# Mutating a nanobody against a RelE/ParE family toxin

Target, a bacterial type II toxin-antitoxin system RelE/ParE family toxin: MQIRWLPSAAEDLEGIHEYLSSNHPNYAARTIRAIYEAVQGLRRFPYRGRPTSEPGVRVMQLPRSPYLIFYRLHEGAIEVLYIRHGAQDNPL

Starting binder, a 116-residue nanobody: QVQLVESGGGLVQPGGRLRLSCAASGFTGRISLTQWYRQSPGTERELVAAILYVVDFTDYGDSVKGRFTISRDNAKTTVYLEMNSLKPEDTATYYCSASRRNTEYWGRGTQVTVSS

Structure prediction before any mutation:
């Protein structure tokens, strides 16, 4: 199953990298890699994220990280939609 | 005016190699993502390769992994798809797309034909 990064998710990842590079530089590279690797893990476990209130959209939280990865399964691919900071706790 | 132009397609024998280019112009800011897609007649577009600019993370479709390499130049205005060990199944029109500010831009495509 392929992984497809939507423009919004790629821009979110870039914004997270910029923020962390300016404010927590020793943490930035590890965090971006952890997000990327968690997304790659969806190839093996595409239903790992829990459902959200948005139909078809799932959310996955990284261990030891505040980031939430929103994705969907669409046309045989895993589409990464956007990434949010976990301070937003919305029951799904 | 934002424009993407693919080049480098052509006719090649099985086992051959090609290098496709995707030249971007008119972008007023940072590109976040460039992707290569391919499409044969009667099929849906297939994602071939992607590069996330944030730390140059690359990813590939299962059918091309190990044979194709996506990269970008130091000026970050051109993205390449290096295609090795080409097979007849790689015959398709190849399109690049680039993303900025939640907008996805597409080129017109370049034809790759792998035939003996």

The site centered on the target's helical residues from Pro7 to His17 and Ala29 to Arg43, beside a strand carrying Arg4 and Trp5. All three CDRs and part of the framework touched it. Numbering is sequential along each chain and follows no antibody scheme. All structures were computed, and every binding outcome is a prediction from those models, not a measurement.

## 1. Ser99→Tyr

Ser99→Tyr likely disfavored complex formation and was dropped. This CDR3 position rested against target Pro7 both before and after. The ring found no new partner, but the contacts did not explain the decline.

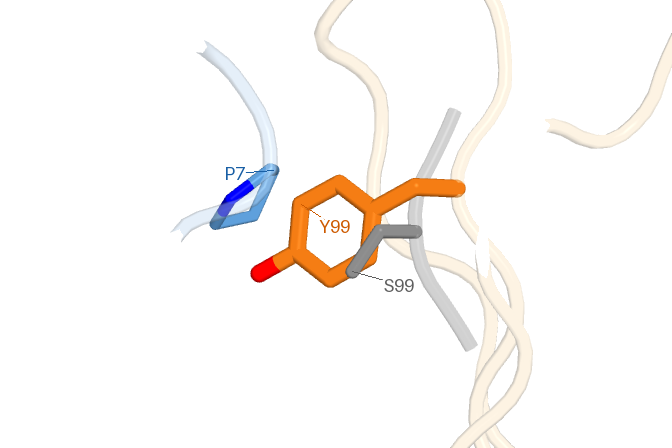
Ser99→Tyr beside target Pro7, with the old side chain gray, the new one orange and target residues blue. Only one of the repeated predictions is pictured each time, with dashes for its possible hydrogen bonds; the text counts only contacts that most of the models share.

## 2. Ser32→Gly/Arg101→Ser

Ser32→Gly/Arg101→Ser likely made a far poorer binder than the starting design, which was retained. In CDR1, Ser32 had touched target Ala10 and Glu11 and hydrogen-bonded to Glu14. In CDR3, Arg101 had made a backbone hydrogen bond to target Glu11. The mutant could not be placed reliably, and neither mutation could be singled out.

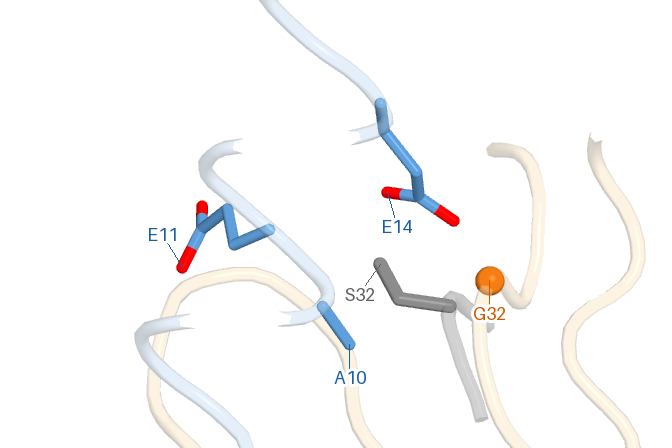
Ser32→Gly with target Ala10, Glu11 and Glu14.

## 3. Leu33→Phe/Arg100→Tyr

With Leu33→Phe/Arg100→Tyr, predicted binding was sharply diminished, and the pair was discarded. CDR1's Leu33 had nestled against target Trp5 and Ala10, while CDR3's Arg100 only grazed Glu11. No dependable complex emerged. Phenylalanine may have crowded the leucine's niche, though the tyrosine could also have contributed.

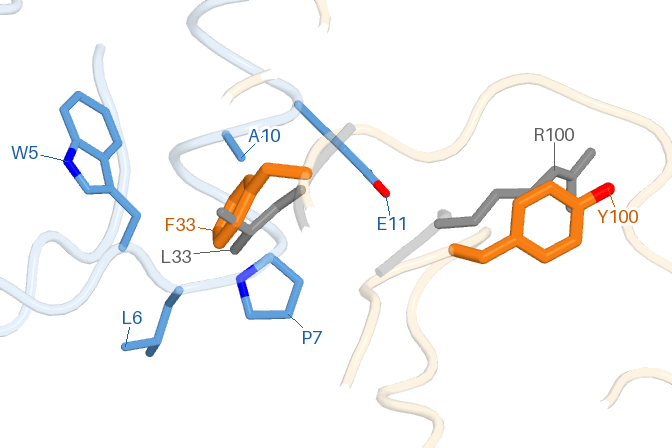
Leu33→Phe/Arg100→Tyr laid onto the earlier design's pose, with target Trp5, Pro7, Ala10 and Glu11.

## 4. Leu52→Asp/Phe57→Leu

Leu52→Asp/Phe57→Leu likely disfavored complex formation strongly and was dropped. In CDR2, Leu52 had covered target Trp5, Ala10 and Tyr36, and Phe57 had lain against target Ile32, Arg33 and Tyr36. The mutant's placement was uncertain. Burying a carboxylate on a nonpolar patch is usually costly, but this trial could not separate the mutations.

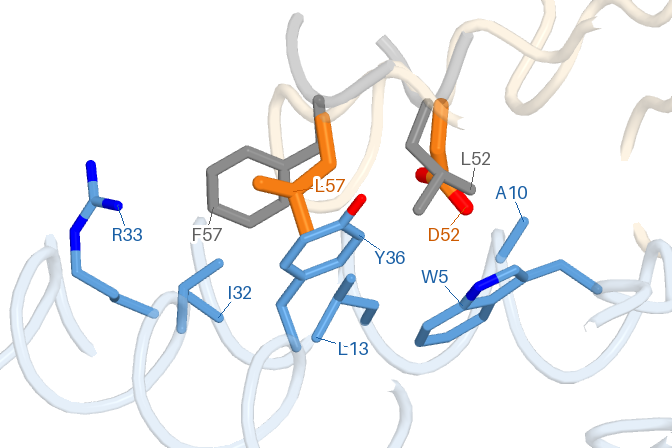
Leu52→Asp/Phe57→Leu laid onto the earlier design's pose, with target Trp5, Ala10, Ile32, Arg33 and Tyr36.

## 5. Val54→Tyr

Val54→Tyr likely gave a much poorer binder, leaving the starting design in place. CDR2's Val54 had fitted against target Leu13, Glu14 and His17. Tyrosine yielded no trustworthy arrangement, suggesting too little room for a ring.

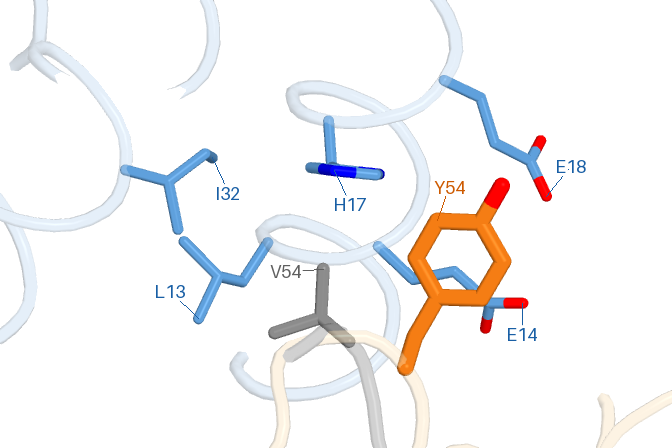
Val54→Tyr with target Leu13, Glu14, His17, Glu18 and Ile32.

## 6. Ser32→Thr/Arg101→Asp

Ser32→Thr/Arg101→Asp enhanced predicted binding and became the best design so far. Thr32 leaned on target Ala10 and Glu14 without serine's hydrogen bond, and binder Val54 now reached target Ile32. Binder positions 101 and 102 lost their backbone hydrogen bonds to target Glu11, and Asp101 brought a like charge near it. Threonine's extra methyl may have improved the fit, but the contacts did not clearly explain the gain.

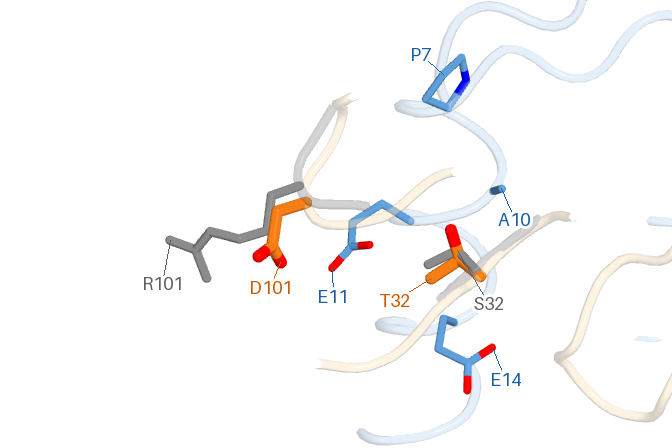
Ser32→Thr/Arg101→Asp with target Pro7, Ala10, Glu11 and Glu14.

## 7. Val54→Ile

Val54→Ile likely disfavored complex formation heavily and was not kept. Valine had contacted target Leu13, Glu14, His17 and Ile32, with a backbone hydrogen bond to Glu14. Isoleucine left the binding geometry unresolved, implying that even one more carbon was too much.

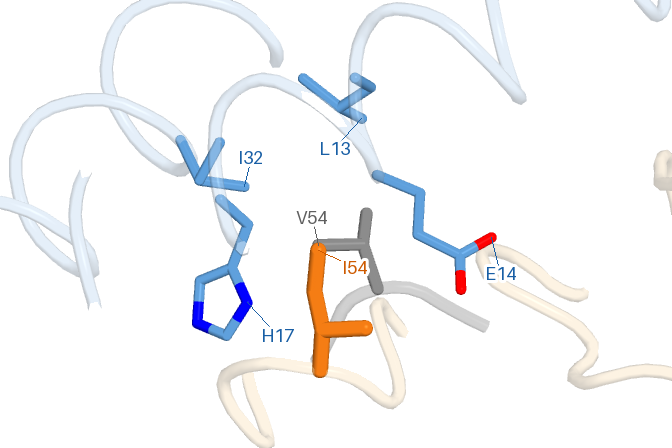
Val54→Ile with target Leu13, Glu14, His17 and Ile32.

## 8. Phe57→Leu

Phe57→Leu likely produced a better binder than the best design so far and was carried forward. Leucine kept target Tyr36 but released Ile32 and Arg33. Meanwhile, binder Leu52 reached target Leu13, and binder Val55 met target Arg33. The smaller side chain may have let CDR2 settle more closely. This also pointed to Leu52→Asp as trial 4's problem, although the background differed.

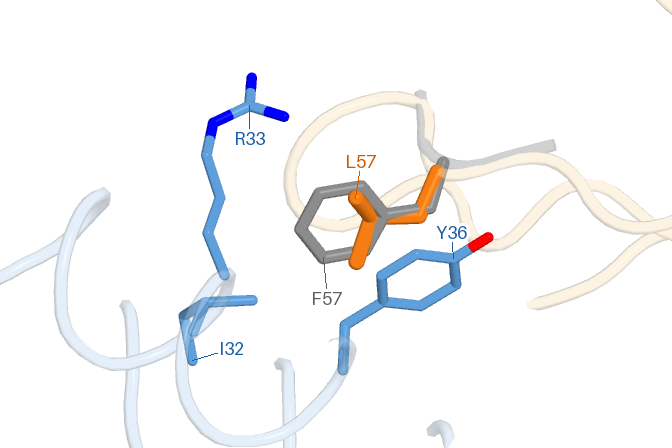
Phe57→Leu with target Ile32, Arg33 and Tyr36.

## 9. Val54→Leu

With Val54→Leu, predicted binding was greatly diminished, so valine stayed. Leucine still touched target Leu13, Glu14 and His17, but lost Ile32 and the backbone bond to Glu14. Binder Arg30 and Thr32 lost packing against target Glu14, and Arg30 its salt bridge to Glu11. New contacts from binder Tyr37 and Val55 did not compensate. Extra bulk had probably shifted the binder.

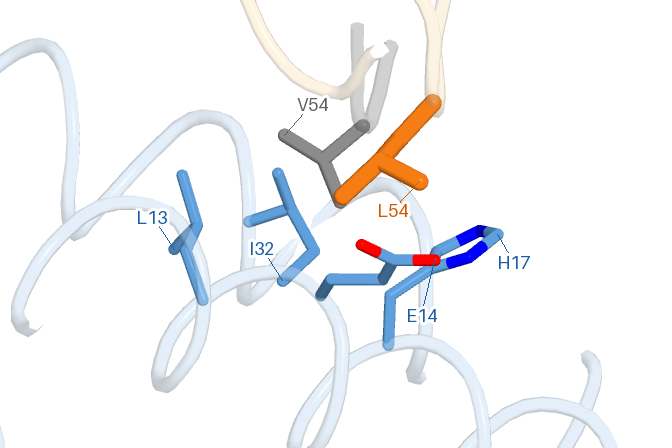
Val54→Leu with target Leu13, Glu14, His17 and Ile32.

## 10. Leu52→Tyr

Leu52→Tyr likely disfavored complex formation severely and was dropped. Leucine had sat against target Trp5, Ala10 and Leu13, whereas the mutant could not be positioned with confidence. A rigid, hydroxyl-tipped ring presumably fitted this nonpolar patch poorly.

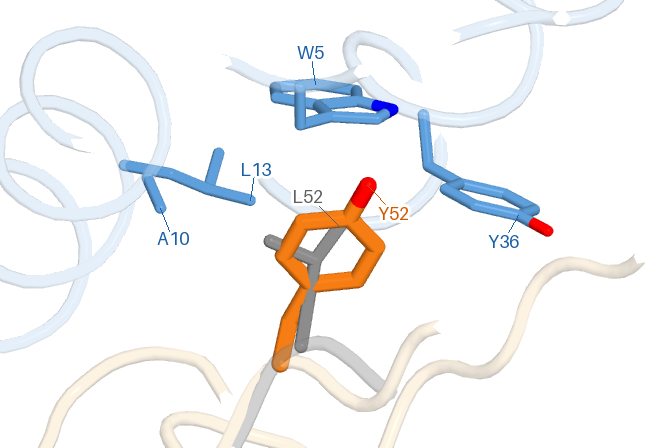
Leu52→Tyr with target Trp5, Ala10, Leu13 and Tyr36.

## 11. Thr32→Ala/Gln35→Ser

Thr32→Ala/Gln35→Ser likely made a far poorer binder than the best design so far and was set aside. Ala32 kept target Ala10 and Glu14 and added Glu11. In CDR1, Ser35 lost glutamine's faint contact with target Arg4 and Trp5. Binder Leu33 and Leu52 parted from target Trp5 and Leu13, respectively, and binder Arg30 lost its salt bridge to Glu11. Shrinking these side chains together may have loosened the surrounding fit.

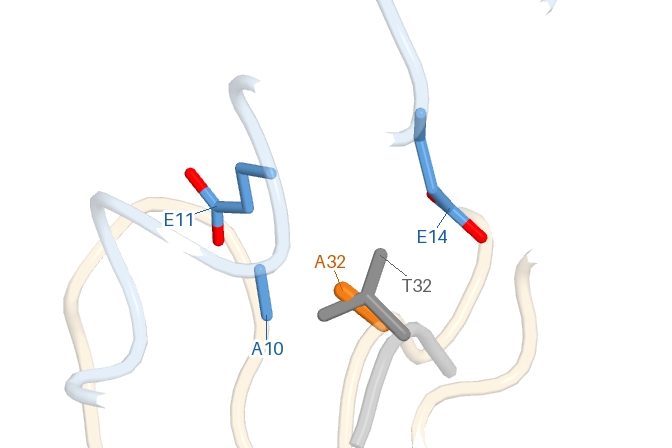
Thr32→Ala with target Ala10, Glu11 and Glu14.

## 12. Arg30→Leu/Asp59→Ala

Arg30→Leu/Asp59→Ala greatly diminished predicted binding and was discarded. CDR1's Arg30 had formed salt bridges with target Glu11, Glu14 and Glu18, while leucine merely touched Glu14. CDR2's Asp59 had paired with target Arg43 and hydrogen-bonded to Gln40, while alanine held no lasting contact. Lost charge pairing was the probable cause, though each mutation's share was unknown.

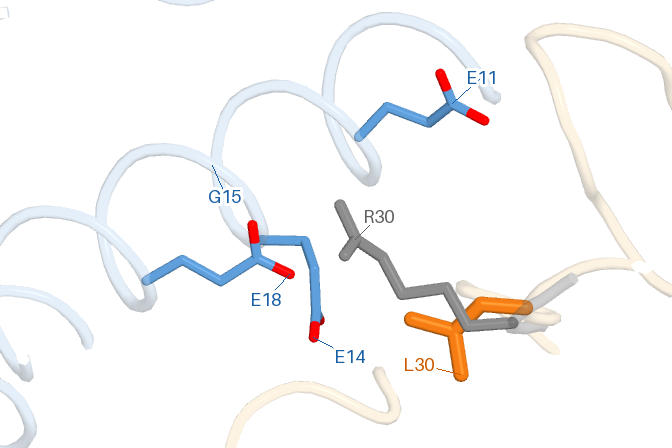
Arg30→Leu with target Glu11, Glu14, Gly15 and Glu18.

## 13. Val55→Leu

Val55→Leu likely favored complex formation and became the best design so far. This CDR2 position kept target Ala29, Ile32 and Arg33 and now reached His17. The longer nonpolar side chain apparently spanned the two helices, using room that its neighbor at position 54 seemed to lack.

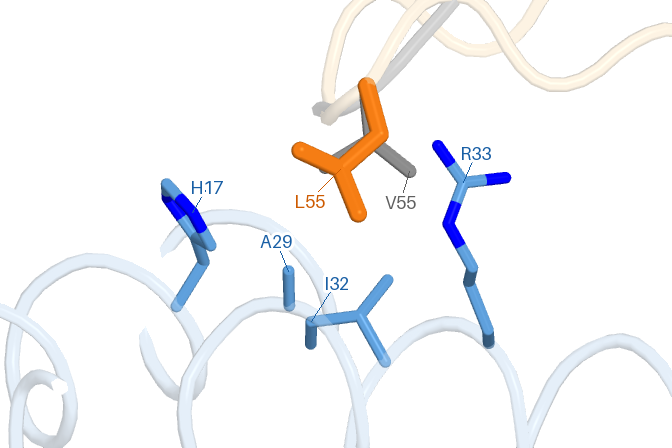
Val55→Leu with target His17, Ala29, Ile32 and Arg33.

## 14. Ser99→Val

Ser99→Val likely left the binder on par with the best design so far, and serine was retained. Valine kept target Pro7 and added Glu11, which also gained hydrogen bonds with binder Thr32, Asp101 and Arg102's predecessor, Asn102. Binder Leu52 lost target Leu13, perhaps offsetting these gains.

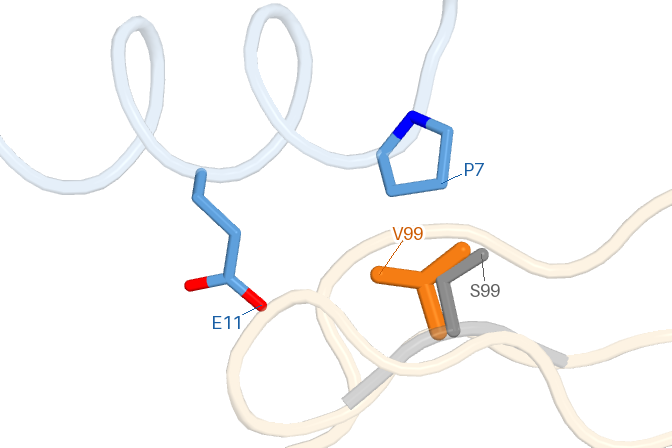
Ser99→Val with target Pro7 and Glu11.

## 15. Ile31→Pro/Asn102→Arg

With Ile31→Pro/Asn102→Arg, predicted binding was enhanced, and both mutations were kept. In CDR3, Arg102 preserved asparagine's contact and hydrogen bond with target Ser8. It added packing and a backbone hydrogen bond with target Glu11, plus a salt bridge to Asp12. Binder Arg30 lost its bridge to target Glu18. Arginine plausibly suited this acidic surface, but Pro31, which like isoleucine stayed clear of the target, might have helped by stiffening CDR1.

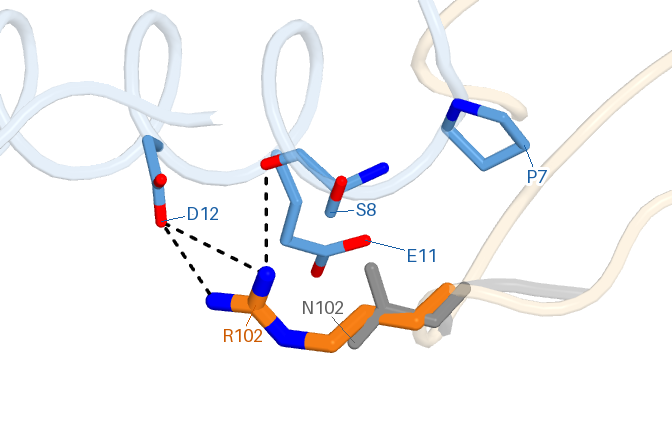
Asn102→Arg with target Pro7, Ser8, Glu11 and Asp12.

## 16. Leu55→Glu/Arg100→Asp

Leu55→Glu/Arg100→Asp likely disfavored complex formation strongly and was dropped. Glu55 hydrogen-bonded to target His17 and paired with Arg33, yet still lay against nonpolar Ala29 and Ile32. Asp100 lost arginine's marginal contact with target Glu11, and binder Thr32 and Leu52 lost target Glu14 and Tyr36, respectively. Partly burying a charge, adding acid near an acidic helix, or both may have outweighed the new bonds.

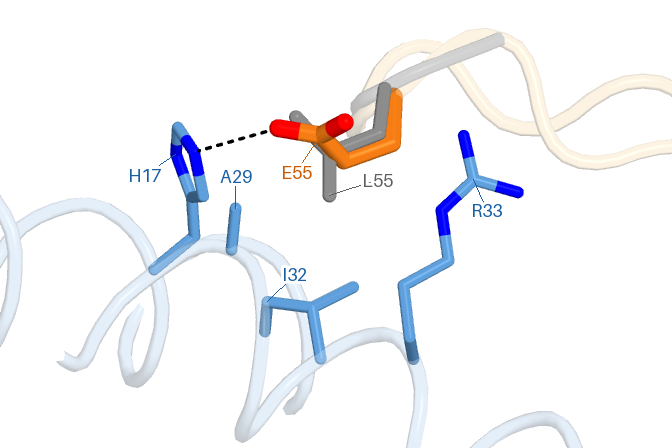
Leu55→Glu with target His17, Ala29, Ile32 and Arg33.

## What the target wants from a binder

The best design overall came from trial 15 and carried Ile31→Pro/Ser32→Thr/Val55→Leu/Phe57→Leu/Arg101→Asp/Asn102→Arg. Its interface was modeled with confidence, and it was predicted to bind far better than the start.

Final binder: QVQLVESGGGLVQPGGRLRLSCAASGFTGRPTLTQWYRQSPGTERELVAAILYVLDLTDYGDSVKGRFTISRDNAKTTVYLEMNSLKPEDTATYYCSASRDRTEYWGRGTQVTVSS

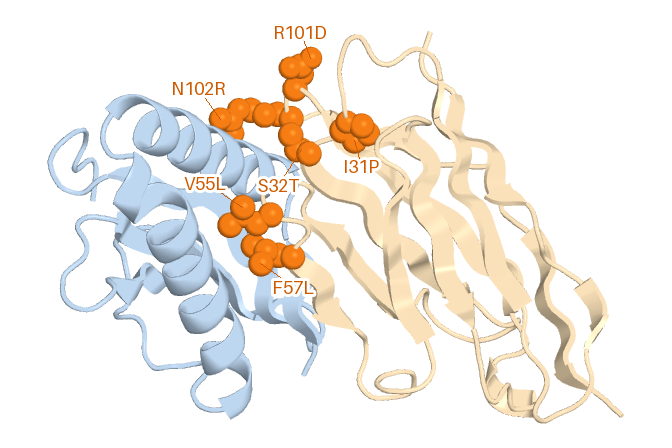
The whole final complex, with the target pale blue, the binder pale orange and side chains that differ from the start as orange spheres.

The predictions favored a closely fitted aliphatic center: binder Leu33 and Leu52 on target Trp5 and Ala10, Val54 against target Leu13, His17 and Ile32, Leu55 reaching from target His17 to Arg33, and Leu57 on target Tyr36. Nearby, the best design had a compact Thr32 against target Glu14, and position 99 accepted serine or valine beside target Pro7.

Around that center, the models favored complementary charges: binder Arg30 and Arg102 for target Glu14 and Asp12, and binder Asp59 and framework Asp62 for target Arg43. Binder Asp101 was a tolerated exception near target Glu11.

The predictions argued against enlarging binder Val54 or placing tyrosine at 52 or 99. Less certainly, because the mutations came in pairs, they also discouraged acids at 52 or 55, phenylalanine at 33, glycine or alanine at 32, and removing the charges at 30 and 59.